# Design review: a nanobody against BEN domain-containing protein 5

The starting design was a 122-residue nanobody (VHH), modelled with its CDRs against a helix of BEN domain-containing protein 5 and the loop that follows it. All structures and outcomes here were computed rather than measured, with each effect judged by comparing predicted interfaces.

Target sequence: MPTEETGSTPKGDSSEPILLQFHTGRRRQVHLGSGIWVDEEKWHQLQVTQGDSKYTKNLAVMIWGTDVLKNRSVTGVATKKKKDAIPKPPLSPHKLSIVRECLYDRIAQETVDETEIAQRLSKVNKYICEKIMDINKSCKNEERREAKYNLQ

Starting binder: QVQLVESGGGVVQAGGSLRLSCAASGSFSDINAVAWYRQAPGNVRRLVAAIAMKTGKTNYEDSVRGRFTISRDNAENTVSLQMNSLKPEDTAIYYCNVRLRRFLRSDDPHSWGQGTQVTVSS

Computed backbone of the complex, before any changes:
């Protein structure tokens, strides 16, 4: 494989995600920063996703995976209305920052209105929380279906 | 880093027109937005117009709305500012600014041109 690096500037190491190909045949990956790598094909598919909510939810799954997400909360703050609830550990602030930066980058390509940008970014935690809730709902439905099958 | 070259400045009488151009090295895919700023003597640099590179959505300072038009030409990798009905208060150094895709760089997401002088005589 060629060992050529294609950085566009010596400062900051790149103006685009650095694509690495390994001689072992591993699929190419995109570096999002702070040691976070995602699959290149999934990254390109994400770029054509319509809507901030769907984009953010799909990105969260790419970064954490459904198994990690279902066991986490966005901020780690337990609600006081659930007396018996054990607080879930929070999502990594560094990975959350990457999600916000990716969404910012997408929004900033679409609009130059600072009020619109701020409003759209303010919803990141809401979207991730909704995705975590959706994952947990799907897991409960699957467990219920499997329980019915096993009682037959 | 993106390199910027501004052109089109000069001296014009009030009521006249000028067209500023900003050429960027590299691909517009590396750029979120392009903006023009201006700085009159003794004043801070102020936003004049901006364009989002993906959608072409624009924003203008109130004092130039209807007189100035920011536009892009992706084939030539340029952004232009058409300035019509120029007034003496439009006299300033005009700067092209690009906002780079944030997470693809380690430093300041903005890159600035050297500036081009626009002088509107009465």

Numbering is sequential along each chain, not by an antibody scheme. Target residues are marked as such, and all others are the binder's.

In CDR1, N32 hydrogen-bonded to target D105. In CDR2, A50, A52, K54 and T55 lined target Q109 to V112. In CDR3, R99 engaged target Y104, R101 and R102 met target D105, and F103 and L104 made nonpolar contacts. Each mutant was built on and compared with the best design so far, called the template.

## 1. F103->Y

F103 rested against target W43 and C102. My read on F103->Y was probably no real difference in predicted affinity, so the template stayed. In a shifted pose, the tyrosine kept target W43 and exchanged C102 for S14 and S15. Either ring apparently suited the tryptophan.

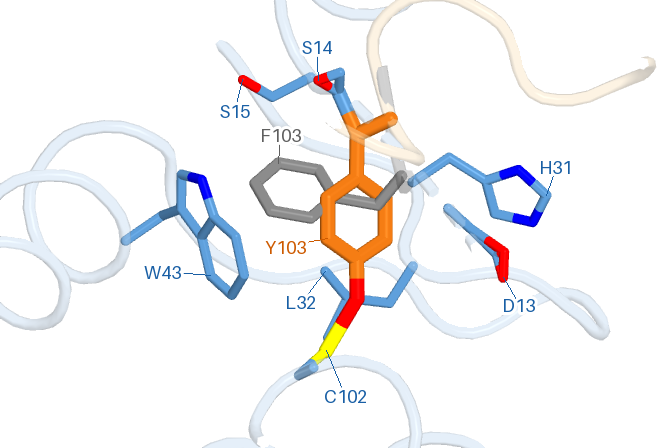
F103->Y near target S14, S15, W43 and C102, with the old binder laid onto the new pose, the old side chain gray, the new one orange and target residues blue. The close-ups each come from a single predicted structure, whose polar contacts are dashed; only those that persist from model to model count as bonds in the text.

## 2. A52->S + N59->S + L104->Y

A52 lay against target E110 and T111, N59 grazed target V112, and L104 leaned on target P17. In silico, the combination lowered affinity sharply and was dropped. No reliable pose emerged, so there were no contacts to identify the cause.

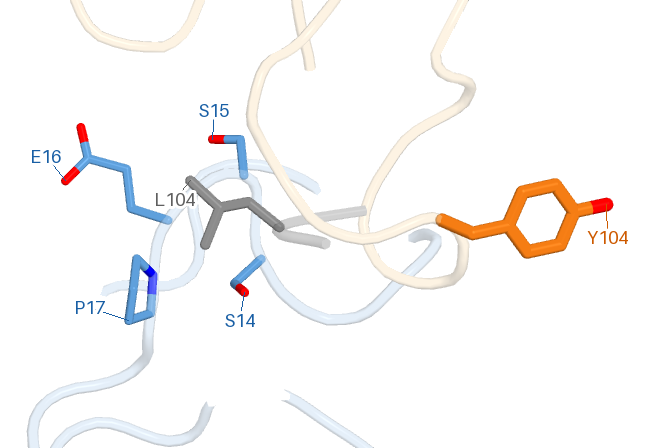
L104->Y near target S14 to P17, with the mutant laid onto the template's pose.

## 3. N32->Q + R101->E

N32 hydrogen-bonded to target D105 and touched A108 and Q109, while R101 formed a salt bridge with the same aspartate. With both mutations introduced, the design became a weaker predicted binder and was set aside.

Q32 kept the hydrogen bond, but E101 placed a negative charge beside target D105. R99 traded its bond to target Y104 for one to the A108 backbone, and K54 lost its backbone bond and salt bridge. Charge repulsion was a plausible cause, though it was not isolated.

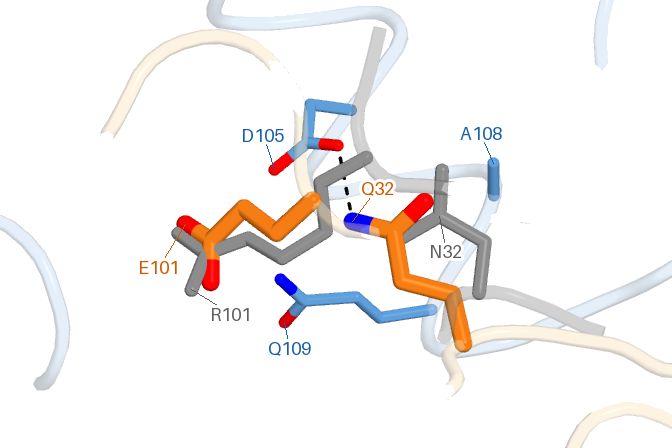
N32->Q + R101->E near target D105, A108 and Q109.

## 4. K54->L + R101->F + F103->Y

K54 made a backbone-to-backbone hydrogen bond with target Q109 and a salt bridge with target E110. R101 paired with target D105, and F103 touched target W43 and C102. Modelled against the target, this mutant showed a large loss in affinity and was discarded. It had no dependable placement. Since F103->Y alone had been neutral, suspicion fell on removing two positive charges from an acidic surface.

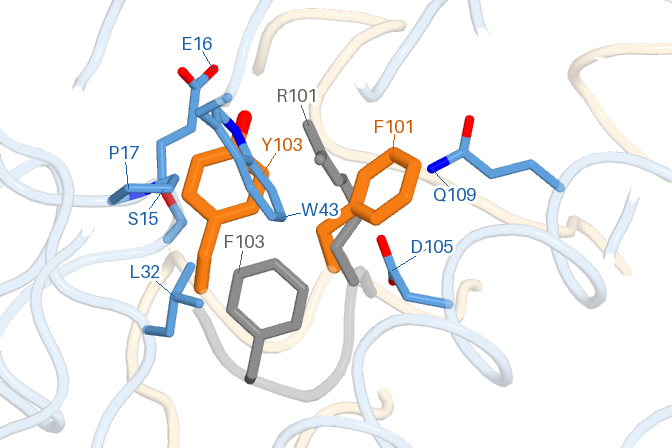
R101->F + F103->Y near target L32, W43, D105 and Q109, with the mutant laid onto the template's pose.

## 5. M53->Y + K54->N

M53 only brushed target Q109, while K54 held both target Q109 and E110. My read was a probable steep loss in predicted affinity, and the template stood. The binding position became uncertain. Asparagine could not replace the lysine's salt bridge, which may have mattered, but the bulky tyrosine could also have contributed.

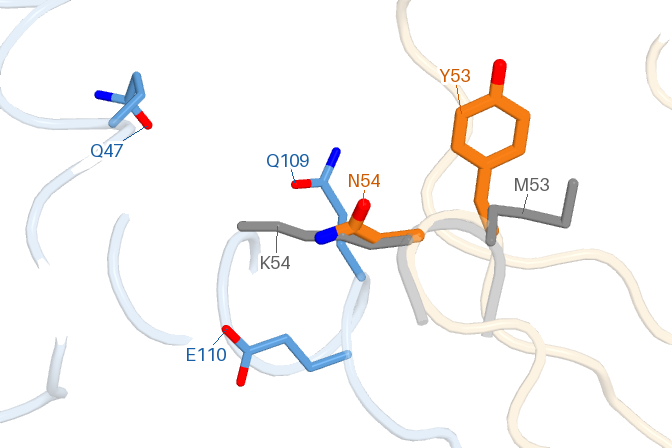
M53->Y + K54->N near target Q47, Q109 and E110.

## 6. R102->N + F103->D + S106->N

The R102 backbone hydrogen-bonded to target D105, F103 sat against target W43 and C102, and S106 had no lasting contact. In silico, these mutations lowered affinity, and none was kept.

The binder moved, and N102 retained the backbone bond, but neither D103 nor N106 engaged the target consistently. Giving up the ring's contacts with nothing in return probably hurt in this setting.

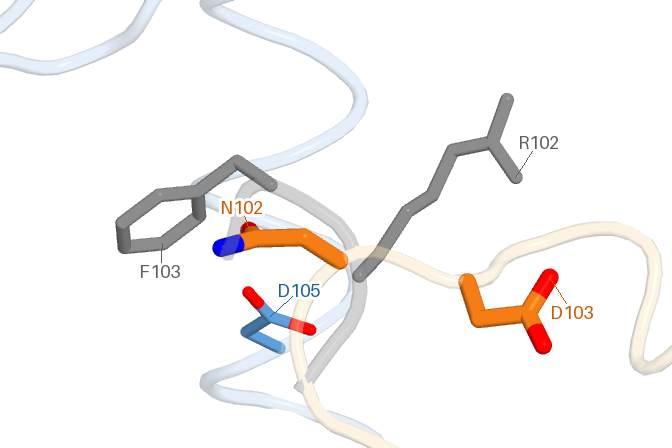
R102->N + F103->D near target D105, with the old binder laid onto the new pose.

## 7. R99->L

R99 lay against target Y104 and hydrogen-bonded to it. Once leucine was introduced, the design became a much weaker predicted binder and was rejected. No convincing complex formed. The lost hydrogen bond or a poor fit of the branched, nonpolar side chain could have been responsible, so this did not establish that arginine was required.

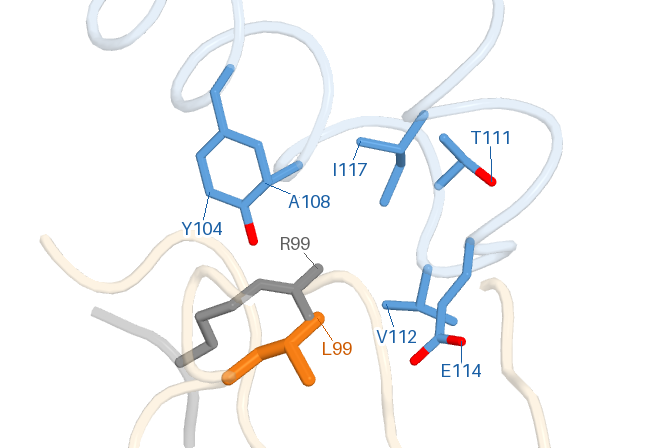
R99->L near target Y104, A108, T111 and V112.

## 8. K57->L + L104->S

K57 skimmed target E110 and V112, and L104 touched target P17. Against the target, the mutant showed a computed loss in affinity, leaving the template unchanged.

L57 remained marginal, S104 lost the proline contact, and R99 no longer bonded to target Y104. Those losses, or removing a positive charge near target E110, may have accounted for the result.

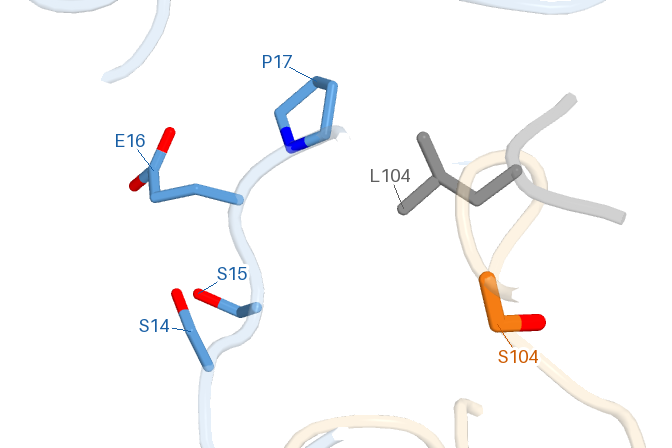
L104->S near target S14 to P17.

## 9. A33->N

A33, in CDR1, only just reached target A108 and V112. My read on A33->N was a probable gain in predicted affinity, and it became the template.

N33 hydrogen-bonded to the target A108 backbone and rested against target V112. As the pose adjusted, N32 gained a bond to the target D105 backbone. R99 gave up its bond to target Y104 for a salt bridge with D105 and contact with A108. The short amide seemed well suited to reaching the backbone near the helix's end, which a methyl group could not bond to.

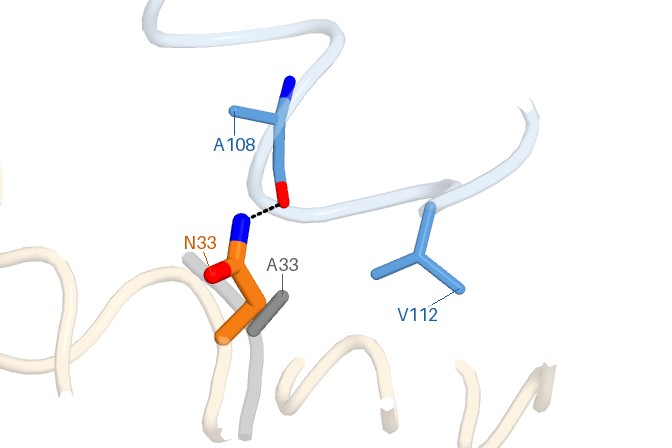
A33->N near target A108 and V112.

## 10. N33->A + P109->Y + H110->D

N33 held target A108 and V112, whereas P109 and H110 in CDR3 had no persistent contacts. In silico, the trio lowered affinity, so N33 was retained.

The pose changed, A33 merely grazed target V112, and Y109 and D110 stayed clear. K54 and R99 lost their salt bridges, although R101 gained one with target D105. Undoing the asparagine was the likeliest cause, given its benefit alone.

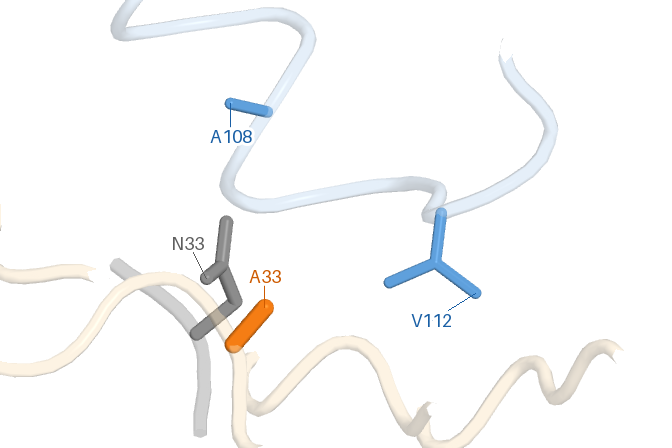
N33->A near target A108 and V112.

## 11. S27->W + R105->S

Neither S27 in CDR1 nor R105 in CDR3 touched the target consistently. With both replaced, the design was predicted to bind neither more tightly nor more weakly, and the template stayed. The new residues also made no lasting contact, which probably explained the tolerance, although the binder shifted and N32 lost its bond to the target D105 backbone.

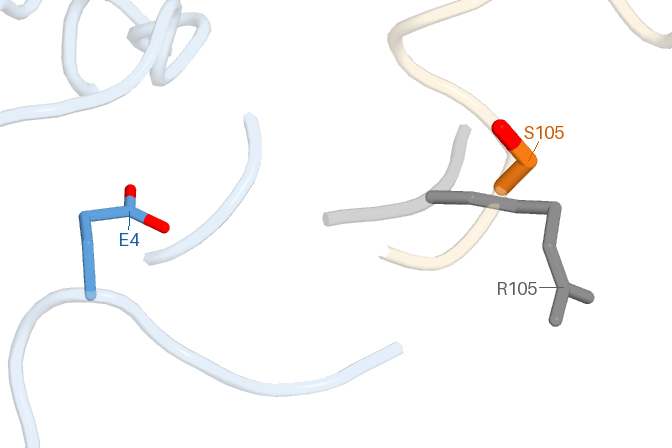
R105->S near target E4.

## 12. D30->I

D30, in CDR1, had no stable partner on the target. The modelled mutant showed essentially no change in affinity and was not adopted. Isoleucine found no partner either, suggesting that added hydrophobicity offered little here.

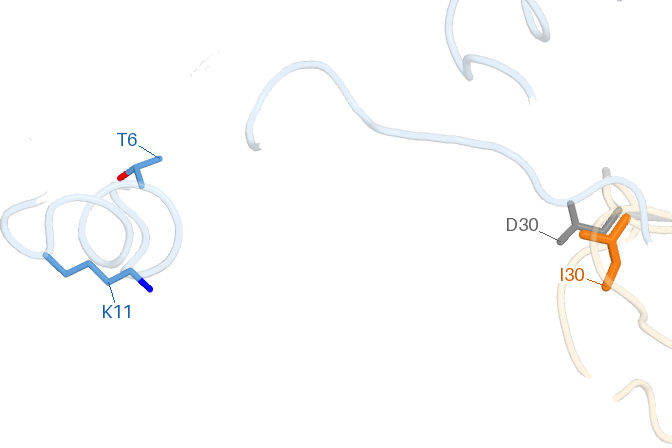
D30->I near target T6 and K11.

## 13. A52->R + R105->Y

A52 sat against target E110 and T111, while R105 was not engaged. My read was a probable large loss in predicted affinity, and the pair was dropped. The binder could not be placed reliably. Arginine may have been too large for the alanine's space despite the nearby glutamate, though its effect was not separated from the tyrosine's.

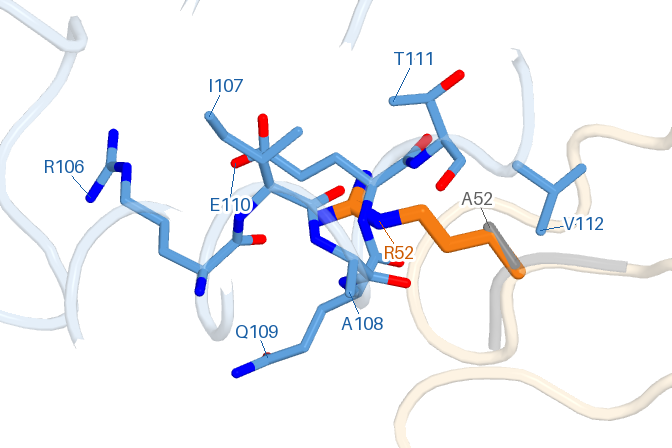
A52->R near target A108 to V112, with the mutant laid onto the template's pose.

## 14. N33->M + L104->H

N33 bonded to the target A108 backbone and touched target V112. L104 had no regular contact in this template. In silico, the mutations lowered affinity greatly, and neither was kept.

In an altered pose, M33 touched both target residues without the hydrogen bond, H104 stayed unengaged, and R99 lost contact with target A108. As with alanine, nonpolar contact seemed a poor substitute for the amide, though the histidine may have shared the blame.

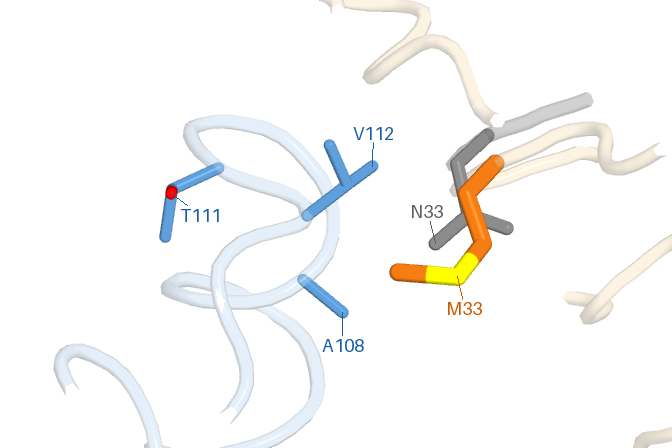
N33->M near target A108, T111 and V112.

## 15. L104->S

L104 still lacked a consistent target partner. With serine introduced, the design was predicted to bind about as tightly, and the template held. S104 just brushed target S15. Unlike in mutant 8, there was no contact with target P17 to lose, which may have explained the milder result.

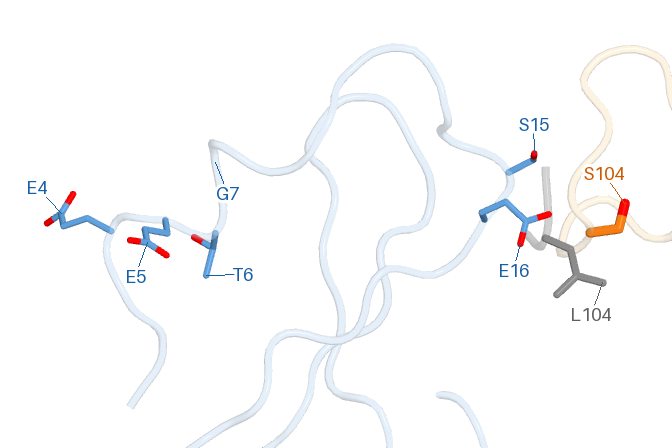
L104->S near target S15 and E16.

## 16. S27->G + R99->S + F103->D

S27 was unengaged, and F103 touched target W43. R99 lay against target Y104 and A108 and formed a salt bridge with target D105. The modelled mutant showed a gain in affinity, and all three mutations entered the template.

G27 made no contact and S99 only grazed target Y104, but D103 hydrogen-bonded to target W43 and touched V30. R101 came against target D105, and R102 against target L32. N32 exchanged its bond to the target D105 backbone for one to Q109.

Aspartate at 103 had found no partner in mutant 6, so its value apparently depended on its surroundings. A small residue at 99 may have let CDR3 resettle in a way leucine had not, but no single mutation could be credited.

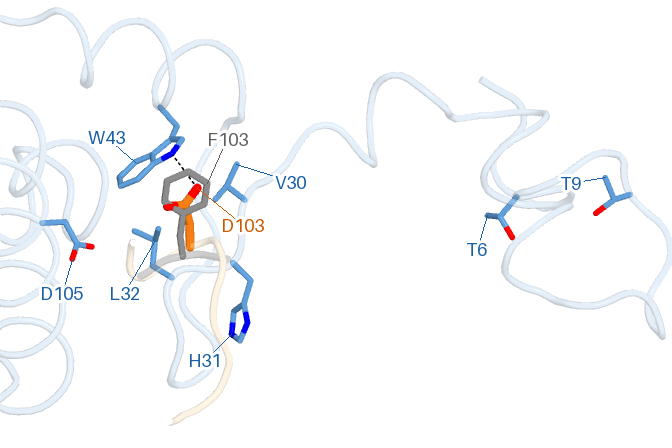
F103->D near target V30, L32, W43 and D105.

## 17. D103->Y + L104->G

D103 bonded to target W43 and touched V30, while L104 had no lasting contact. My read was a probable gain in predicted affinity, and this mutant became the template.

Y103 nestled against target L32, W43 and C102, and its backbone bonded to target D105. G104 formed a backbone-to-backbone hydrogen bond with target L32, on a strand. R102 let go of that leucine and settled against target Y104. Glycine's flexibility plausibly let the loop reach the strand while the ring covered the nonpolar patch. Tyrosine alone had been neutral in the starting design, so the benefit may have depended on this context.

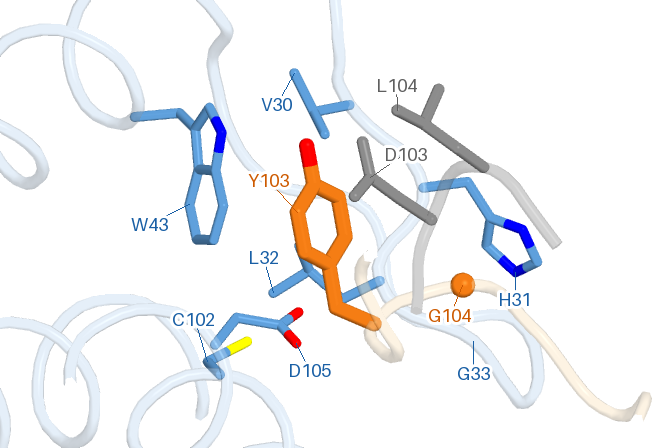
D103->Y + L104->G near target L32, W43, C102 and D105, with the old binder laid onto the new pose.

## The best design

Mutant 17 was the best overall, with a confidently modelled interface and far better predicted binding than the start. It carried S27->G + A33->N + R99->S + F103->Y + L104->G.

Final binder: QVQLVESGGGVVQAGGSLRLSCAASGGFSDINNVAWYRQAPGNVRRLVAAIAMKTGKTNYEDSVRGRFTISRDNAENTVSLQMNSLKPEDTAIYYCNVSLRRYGRSDDPHSWGQGTQVTVSS

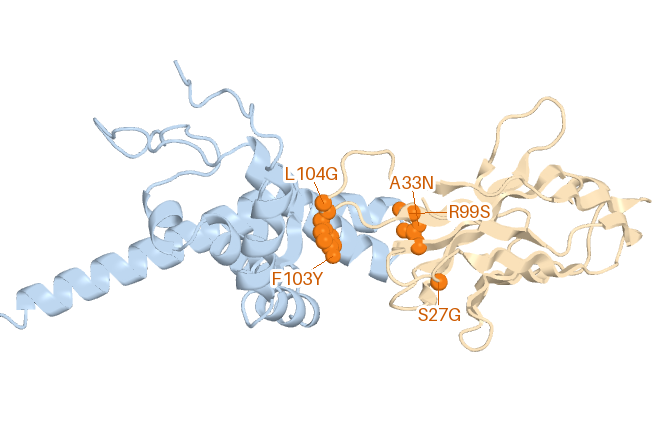
The final complex, with the target pale blue, the binder pale orange and side chains that differ from the start as orange spheres.

## What this target wants

The predictions favored short amides in CDR1, with N32 bonding to target D105 and Q109, and N33 to the target A108 backbone. Of the changes retained, only A33->N was shown to help alone.

In CDR2, the best model kept small residues at 50 and 52 against target E110 to V112, with T55 bonding to the target E110 backbone. K54 supplied a positive charge for target E110 and a backbone bond to target Q109.

In CDR3, the favored arrangement had R102 forming a salt bridge with target E101 and a hydrogen bond with target Y104. An aromatic ring at 103 covered target L32, W43 and C102, and glycine at 104 met the target strand. Serine at 99 was compatible with this arrangement.

The predictions argued against leucine at 99 and, less firmly because they came in combinations, against nonpolar residues at 33, bulk at 52, replacing K54, and an acid at 101 beside target D105. Larger hydrophobic residues at 27 and 30 brought no predicted benefit.